Swapping residues in a nanobody against HPr

The starting design is a 125-residue nanobody that sits against a largely helical face of its target, the phosphocarrier protein HPr from Bacillaceae. All structures and binding effects here are computed, with a model judging each interface, and none is measured.

Target sequence: MIEKEITVTIENGLHARPAADFVKKVNQYKSKVELMIGDRRINAKSILQLMSVAIMEGQTIKVMTDGEDEKDALAFIDSFLQSGKES

Starting nanobody: DVQLVESGGGLVQAGGSLRLSCAASGFTFKNLLDYWGRQAPGKGREWVSGIEDDSGDTAYASSVKGRFTISRDNAKNTLYLQMNNLKPEDTALYYCAKLVDDPSVPGPDSIYEYWGQGTQVTVSS

Backbone model:
């Protein structure tokens, strides 16, 4: 298992459509992927859990990946959360 | 034509119960999430509760947890919100929403979000 604190720079955060795109792409990795947002721990492969926490631009979260492709998963998530879809 | 139609709102006394319905029609894409939101007078929209299509998992805003129950009847294409122990603070326009995916389109442009017009819930003290 590896982890990293990431500050979200996506314009307007992870709302409905960017959140669904994120979940879709994260599901392609075999690793378990979880986010810590405050004291809440959520499954990054669940659109329900992701939308229930309303991740906002400028928010710092902890990303945890655990599995055979955990490094690739973390690198993707780091890039996704820090670059925004349209940049 | 895709359509979401809410019903079941009304005036109820504090401590009372209501059951909201959201009938869905015309949807052919993969369903990802059904959810309820609400908007109180002079306030922004608030996420209330959701149910994930694949897992059947549910989640609730902290303000309604333990009082509201979301459910879905797939045979009727209908989403429900059972609201118990209603409080004046629950007064709002309640709307359902649906998040769907067209898997033939890459990226976020494959994701569509649809909204109902809403049904008014008014809780008197």
């Amino acid at each position: 298992m590896i982890e990293k604190e990431i500050t979200v720079t996506i314009e307007n955060g992870l709302h409905a459509r960017p959140a669904a795109d994120f979940v879709k792409k994260v599901n392609q990795y075999k690793s378990k992927v979880e986010l810590m947002i405050g004291d809440r721990r959520i499954n990054a492969k669940s659109i329900l859990q992701l939308m229930s926490v309303a991740i906002m631009e400028g928010q710092t979260i902890k990303v945890m990946t655990d599995g055979e492709d955990e490094k690739d998963a973390l690198a993707f998530i780091d890039s996704f959360l820090q670059s925004g879809k349209e940049s | 034509d895709v359509q979401l139609v809410e019903s079941g709102g009304g005036l109820v006394q504090a401590g009372g119960s209501l059951r909201l319905s959201c009938a869905a029609s015309g949807f052919t894409f993969k369903n990802l999430l059904d959810y309820w939101g609400r908007q109180a007078p002079g306030k922004g929209r608030e996420w209330v509760s959701g149910i994930e299509d694949d897992s059947g998992d549910t989640a609730y805003a902290s303000s309604v947890k333990g009082r509201f129950t979301i459910s879905r009847d797939n045979a009727k294409n209908t989403l429900y919100l059972q609201m118990n122990n209603l409080k004046p603070e629950d007064t709002a326009l309640y709307y359902c929403a649906k998040l769907v995916d067209d898997p033939s389109v890459p990226g976020p442009d494959s994701i569509y979000e649809y909204w109902g017009q809403g049904t008014q819930v008014t809780v008197s003290s």

Numbering runs sequentially along each chain, with no antibody scheme. On one side of the interface, the nanobody's L33 and Y35 (CDR1), W47 (framework), and E52 and A59 (CDR2) gather around a hydrophobic patch formed by target I47, L48 and M51. On the other, CDR3 meets a more polar stretch containing target R17, A20, D21 and K24.

Each step makes one or more swaps in the parent sequence, the best nanobody so far, and is compared with it. Target residues are always marked as such, and all others belong to the nanobody.

Step 1. In CDR3, I111 lies against target R17 and A20, and its backbone hydrogen-bonds to that arginine. What does I111Y do?

Result: Predicted affinity is about the same, and the parent sequence stays. The tyrosine keeps the backbone bond and reaches target A20, D21 and K24, but D101 loses a salt bridge to target K24 and P108 loses its contacts. The gains and losses may cancel.

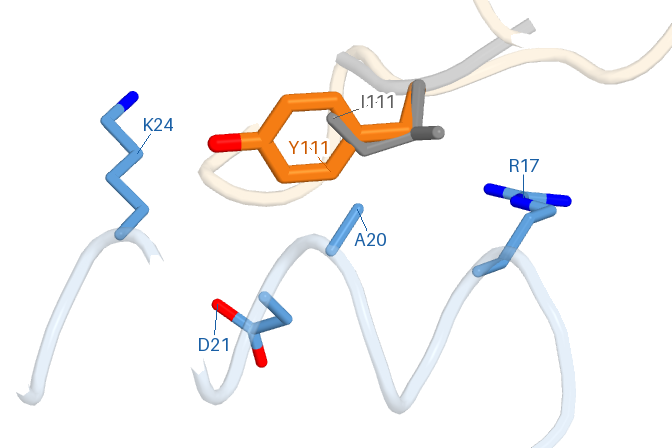
I111Y beside target R17, A20, D21 and K24, with the old side chain gray, the new one orange and target residues blue. Dashes in these pictures mark polar contacts in a single prediction; only those that persist from model to model count as bonds in the text.

Step 2. D57 in CDR2 only grazes target L48. What happens when D57S removes its charge?

Result: Predicted binding hardly changes, so the swap is not kept. Serine grazes the same leucine, and L33 gains contact with target I47. The charge seems to matter little here.

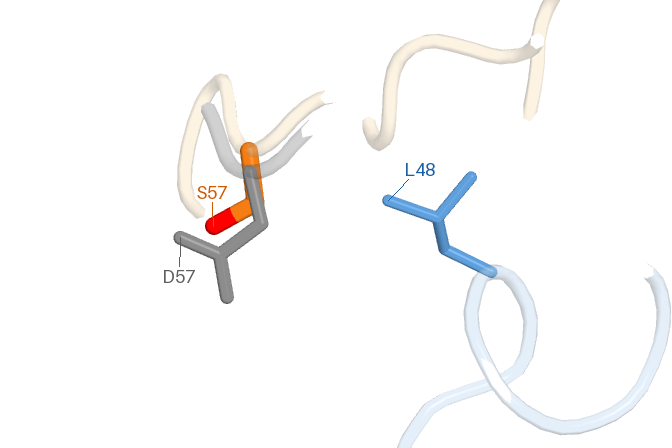
D57S beside target L48.

Step 3. S104 in CDR3 makes no lasting contact with HPr. How does adding a negative charge with S104D affect binding?

Result: Predicted affinity holds level, and serine stays. The aspartate also finds no partner on the target, which probably explains the indifference.

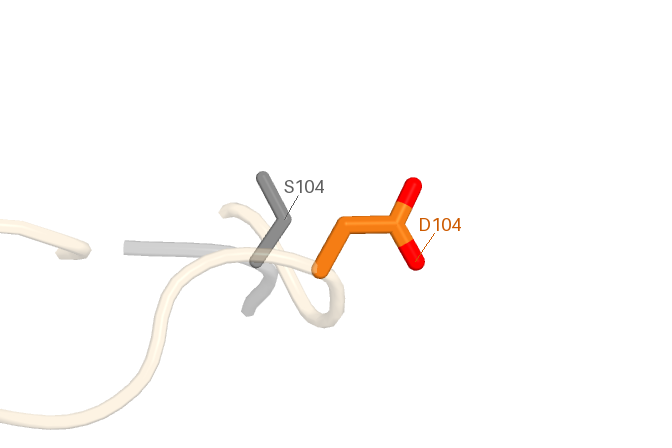
S104D, with no target residue near enough to show.

Step 4. What if D57L puts a hydrophobic side chain where the CDR2 aspartate brushes target L48?

Result: The variant is predicted to bind about as tightly as the parent sequence, which stays. Leucine still only brushes its neighbor, although L33 and E52 gain contacts with target I47. With acidic, polar and hydrophobic residues faring alike, position 57 looks peripheral.

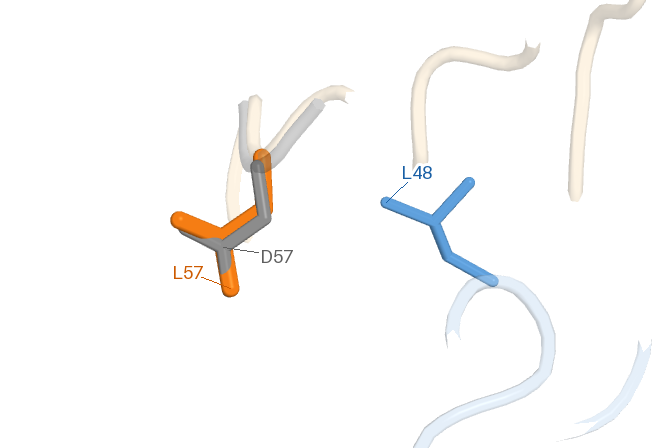
D57L beside target L48.

Step 5. G107 in CDR3 has no side chain and no persistent contact with HPr. What follows from G107W?

Result: Predicted affinity rises, and G107W enters the parent sequence. The tryptophan lies across target A20, D21 and K24 and hydrogen-bonds to the aspartate. An indole ring can cover both an alanine methyl group and a lysine's carbon chain. That likely outweighs the hydrogen bonds lost from the P108 backbone to target R17 and from S110 to target K24.

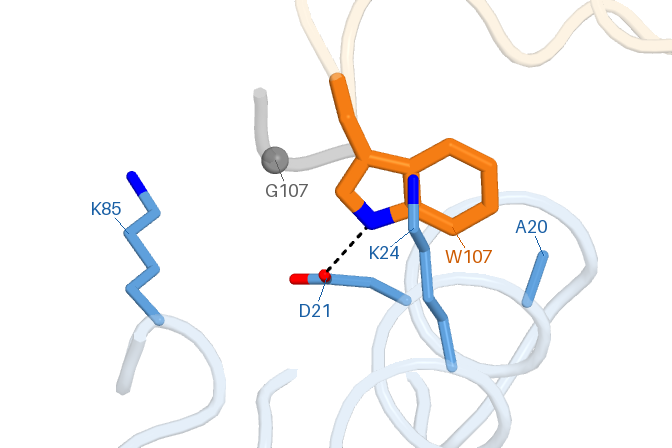
G107W with target A20, D21, K24 and K85.

Step 6. L99 in CDR3 now rests against target A16 and I47. How does the larger, aromatic side chain of L99Y fare?

Result: The swap is predicted to impair binding severely and is dropped. The model cannot place this nanobody reliably, so there are no new contacts to read. One possibility is that the rigid ring does not fit in the space leucine occupies.

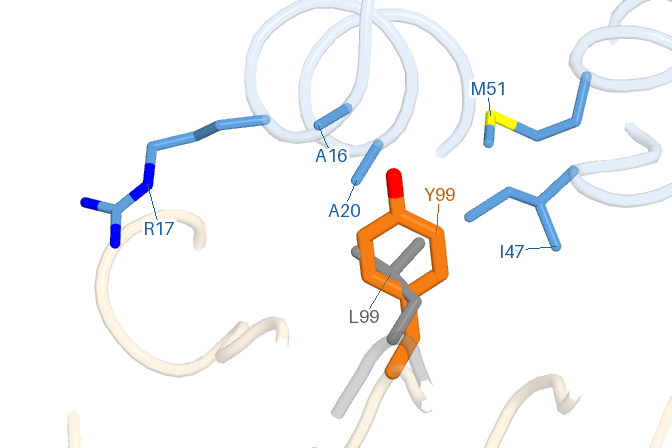
L99Y with target A16, R17, A20, I47 and M51.

Step 7. L33 in CDR1 touches target L48 and M51. In CDR3, D109 skims target R17, while I111 contacts target R17 and A20. What does L33M+D109S+I111Q do?

Result: Predicted affinity falls, and none of the swaps is kept. Methionine preserves the leucine's contacts, but S109 is out of touch and Q111 only skims target R17, without the backbone hydrogen bond. A looser hold on that arginine is a plausible cause, though no single swap can be blamed.

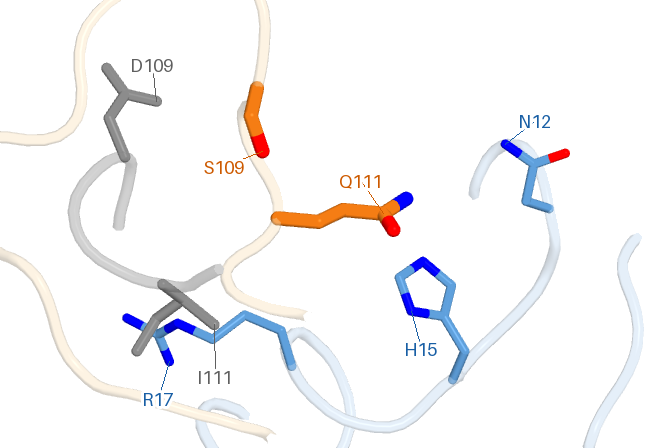
I111Q and D109S with target N12, H15 and R17, the old binder overlaid on the new pose.

Step 8. What happens when L99V shortens the CDR3 side chain that meets target A16 and I47?

Result: The nanobody is predicted to bind more tightly, and L99V joins G107W in the parent sequence. Valine touches only target A16, and the P108 backbone regains its hydrogen bond to target R17. A smaller residue may let the loop settle better, which would also fit the tyrosine result.

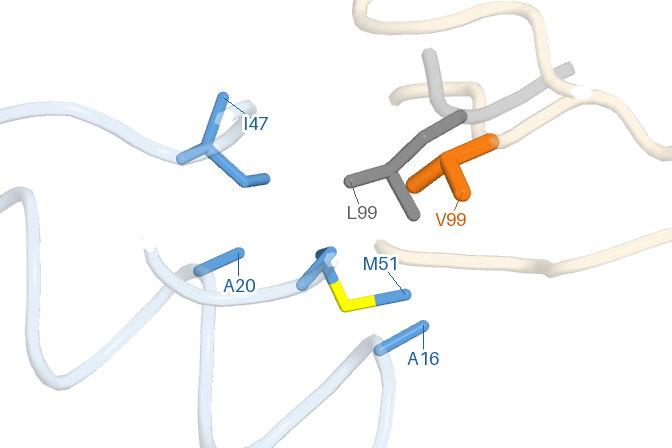
L99V with target A16, A20, I47 and M51.

Step 9. Within CDR3, V99 touches target A16, V100 has no regular partner, and W107 covers target A20, D21 and K24. What is the effect of V99L+V100T+W107G?

Result: This variant is predicted to bind more weakly and is set aside. Leucine reaches target I47 again, T100 stays out of contact, and G107 merely grazes target K24. D101 and S110 regain polar contacts with that lysine, but P108 and D109 lose backbone bonds to target R17. Undoing both earlier gains probably explains the fall, with the share of V100T unknown.

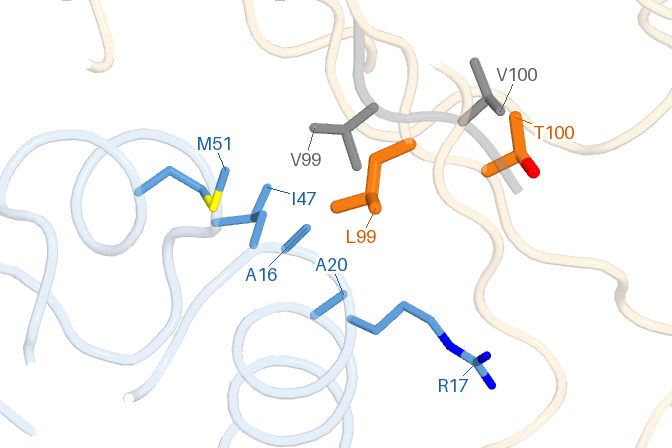
V99L and V100T with target A16, R17, A20, I47 and M51.

Step 10. V99 sits against target A16. What does V99I, which adds one carbon and keeps the branching, do there?

Result: Predicted affinity falls, so valine stays. Isoleucine reaches target I47 as well, but further along CDR3, W107 loses target A20, P108 loses target D21, and D109 loses its backbone bond to target R17. Even a little extra bulk here appears to disturb the rest of the loop.

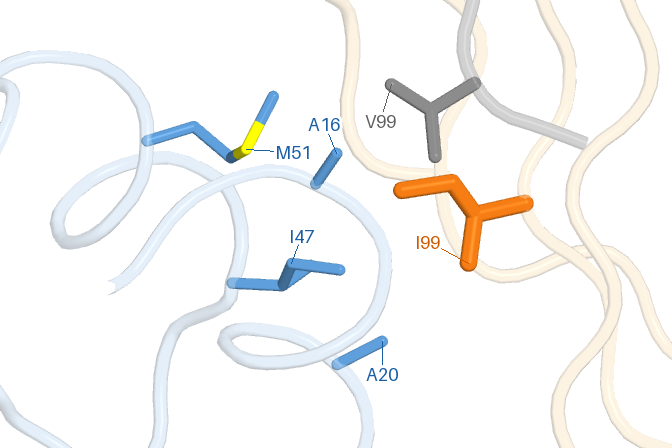
V99I with target A16, A20, I47 and M51.

Step 11. E113, late in CDR3, leans on target A16. How does the smaller, uncharged side chain of E113V compare?

Result: Predicted binding is essentially unchanged, and glutamate stays. Valine touches target A16 and R17. Elsewhere, V99 shifts from target A16 to target I47, E52 gains a hydrogen bond to target S46, and W107 loses target A20 and its hydrogen bond to target D21. The charge at 113 seems dispensable.

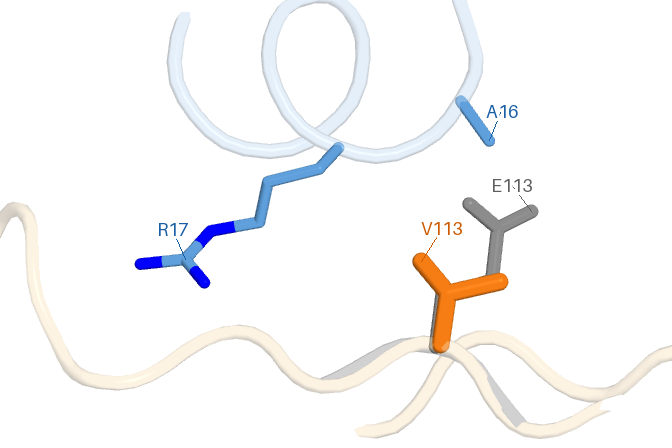
E113V with target A16 and R17, the old binder overlaid on the new pose.

Step 12. P106 precedes the CDR3 tryptophan and has no stable contact with HPr. What comes of P106E?

Result: The swap is predicted to impair binding and is not kept. Glutamate finds no partner either. V99 and W107 lose the same contacts as in step 11, so those losses alone do not explain the fall. Proline may help by stiffening the loop, or the added charge may be unfavorable.

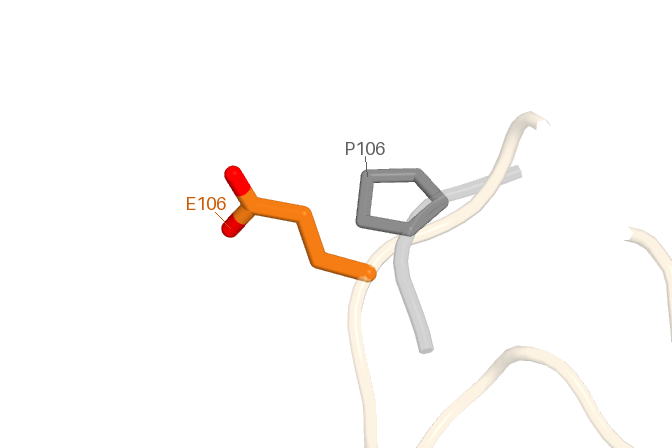
P106E, the old binder overlaid on the new pose, with no target residue in range.

Step 13. L33 in CDR1 nestles against target L48 and M51. What does L33W do on this hydrophobic patch?

Result: Predicted affinity falls sharply, and leucine stays. The tryptophan contacts target A20 and I47 instead, while framework W47 loses target L48 and P108 loses its backbone bond to target R17. The ring is probably too large for the leucine's place and shifts how the nanobody sits.

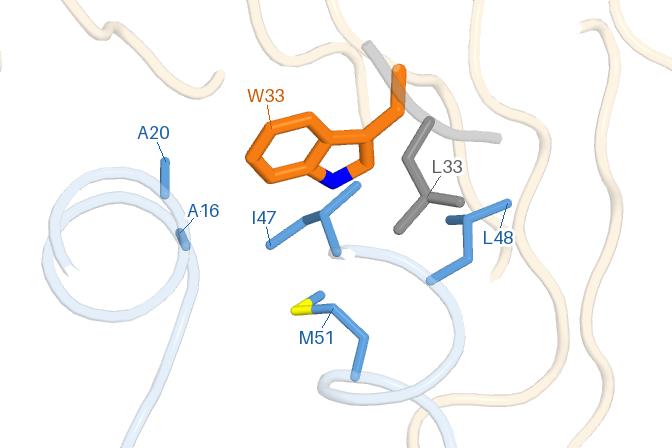
L33W with target A16, A20, I47, L48 and M51.

Step 14. P108 in CDR3 rests on target D21, and its backbone hydrogen-bonds to target R17. How does P108H fare?

Result: The variant is predicted to bind far more weakly and is dropped. Histidine makes only glancing contact with target D21 and K25, and the backbone bond is gone. W47, V99 and W107 also lose contacts, despite gains elsewhere. Proline's constrained backbone likely holds the loop in a shape that suits this helix.

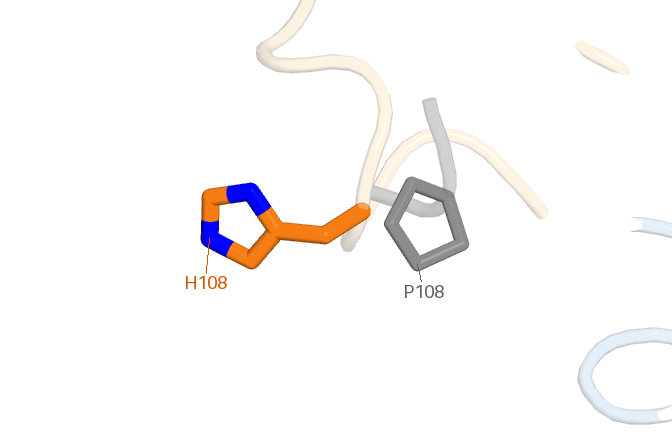
P108H, the old binder overlaid on the new pose, with no target residue close enough to draw.

Step 15. W107 spans target A20, D21 and K24 and hydrogen-bonds to the aspartate. What does W107G do on its own?

Result: Predicted affinity falls, and tryptophan stays. Glycine makes no lasting contact. Salt bridges return between D101 and target K24 and between D109 and target R17, but apparently cannot replace the surface the ring covers. Together with step 5, this supports tryptophan whether position 99 holds leucine or valine.

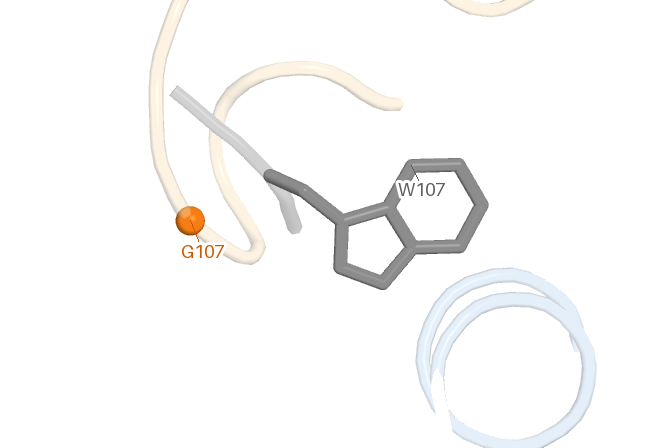
W107G, the old binder overlaid on the new pose, with no target residue in range.

Step 16. K30 in CDR1, D54 in CDR2 and S110 in CDR3 all lack consistent contact with HPr in the parent sequence. What is the effect of K30R+D54E+S110G?

Result: The combination is predicted to improve binding, and all three swaps are carried forward. None of the new residues engages the target, so contacts do not explain the gain. The first two swaps preserve charge, and glycine might ease a turn in CDR3, but their effects cannot be separated.

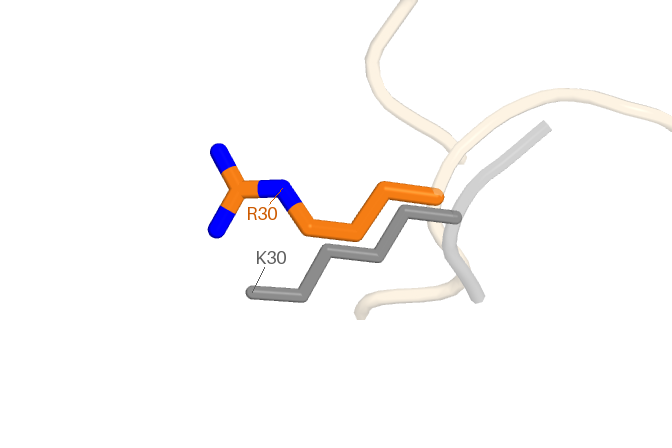
K30R, with no target residue near enough to show.

Step 17. T58 in CDR2 brushes target L48, W107 covers target A20, D21 and K24, and I111 lies against target R17 and A20. What does T58F+W107D+I111Q do?

Result: Predicted affinity falls steeply, and the parent sequence stands. F58 still only brushes the leucine, D107 puts a negative charge near target D21, and Q111 retains just a faint contact with target R17. Charge repulsion and lost hydrophobic contact probably both contribute, though this step isolates neither.

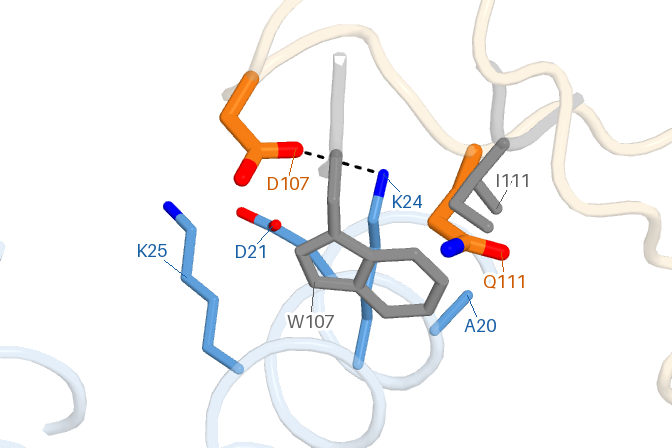
W107D and I111Q with target A20, D21, K24 and K25, the old binder overlaid on the new pose.

Step 18. G50 in CDR2 lies just within reach of target L48. What happens when G50V gives it a branched side chain?

Result: The nanobody is predicted to bind much more weakly, so glycine stays. No dependable arrangement of the complex emerges, leaving the cause uncertain. Valine may take up room that target L48 needs, or crowd the nanobody's own residues.

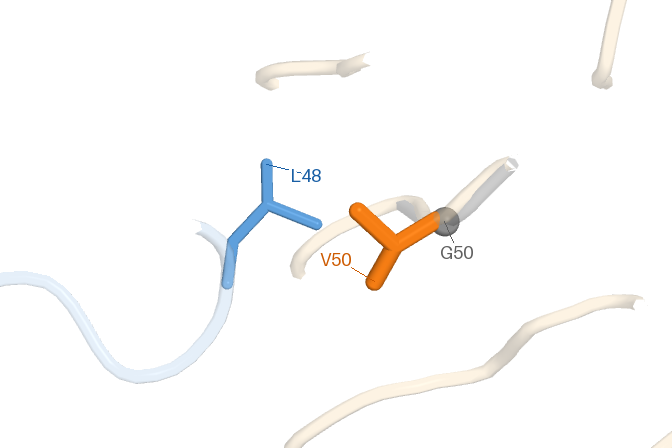
G50V beside target L48, the variant overlaid on the earlier design's pose.

Step 19. E113 in CDR3 contacts target A16. How does the aromatic ring of E113F fare there?

Result: The swap is predicted to impair binding greatly and is not kept. Phenylalanine touches target A16, R17 and A20, while V99 and W107 lose contacts. The tolerated valine of step 11 brings the same losses, so they are not a sufficient explanation. The ring's bulk, perhaps wedged against the helix, is a likelier cause than the missing charge.

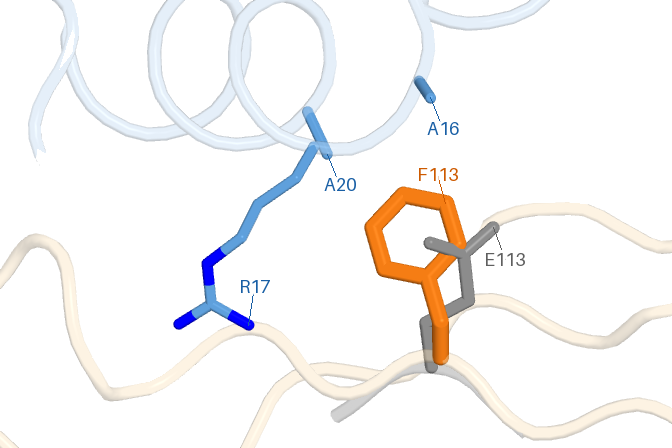
E113F with target A16, R17 and A20, the old binder overlaid on the new pose.

The best design overall is the parent sequence from step 16, carrying K30R+D54E+L99V+G107W+S110G. It is predicted to bind far more tightly than the starting design, and its interface is modelled with moderate confidence.

Final nanobody: DVQLVESGGGLVQAGGSLRLSCAASGFTFRNLLDYWGRQAPGKGREWVSGIEDESGDTAYASSVKGRFTISRDNAKNTLYLQMNNLKPEDTALYYCAKVVDDPSVPWPDGIYEYWGQGTQVTVSS

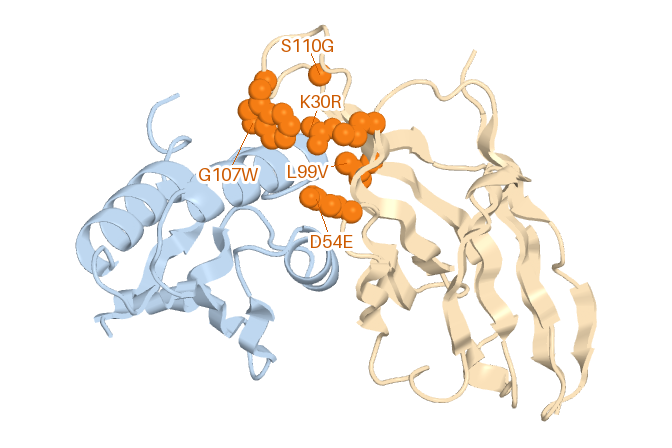
The final complex, with HPr pale blue, the nanobody pale orange and side chains that differ from the start as orange spheres.

Against the HPr helix running through target A16 to K24, the predictions favor a CDR3 with a large aromatic residue, tryptophan, at 107 and a small hydrophobic one, valine, at 99. They favor prolines at 106 and 108, and a loop shape that lets the backbones of P108, D109 and I111 hydrogen-bond to target R17. Position 111 accepts isoleucine or tyrosine, and 113 accepts glutamate or valine. Around target I47, L48 and M51, the modelled interface rests on L33, Y35, W47, E52 and A59, with glycine preferred to valine at 50.

The predictions disfavor aromatic bulk at 33, 99 and 113, and even modest enlargement of V99. An acid at 107 and glutamine at 111 also look unfavorable, although both appear only in combinations. Likewise, R30, E54 and G110 are supported only as a set, while the swaps tried at 57 and 104 make little difference. Added bulk is favored where it covers target A20, D21 and K24 from position 107, and the rest of this face appears to prefer side chains that leave the existing fit undisturbed.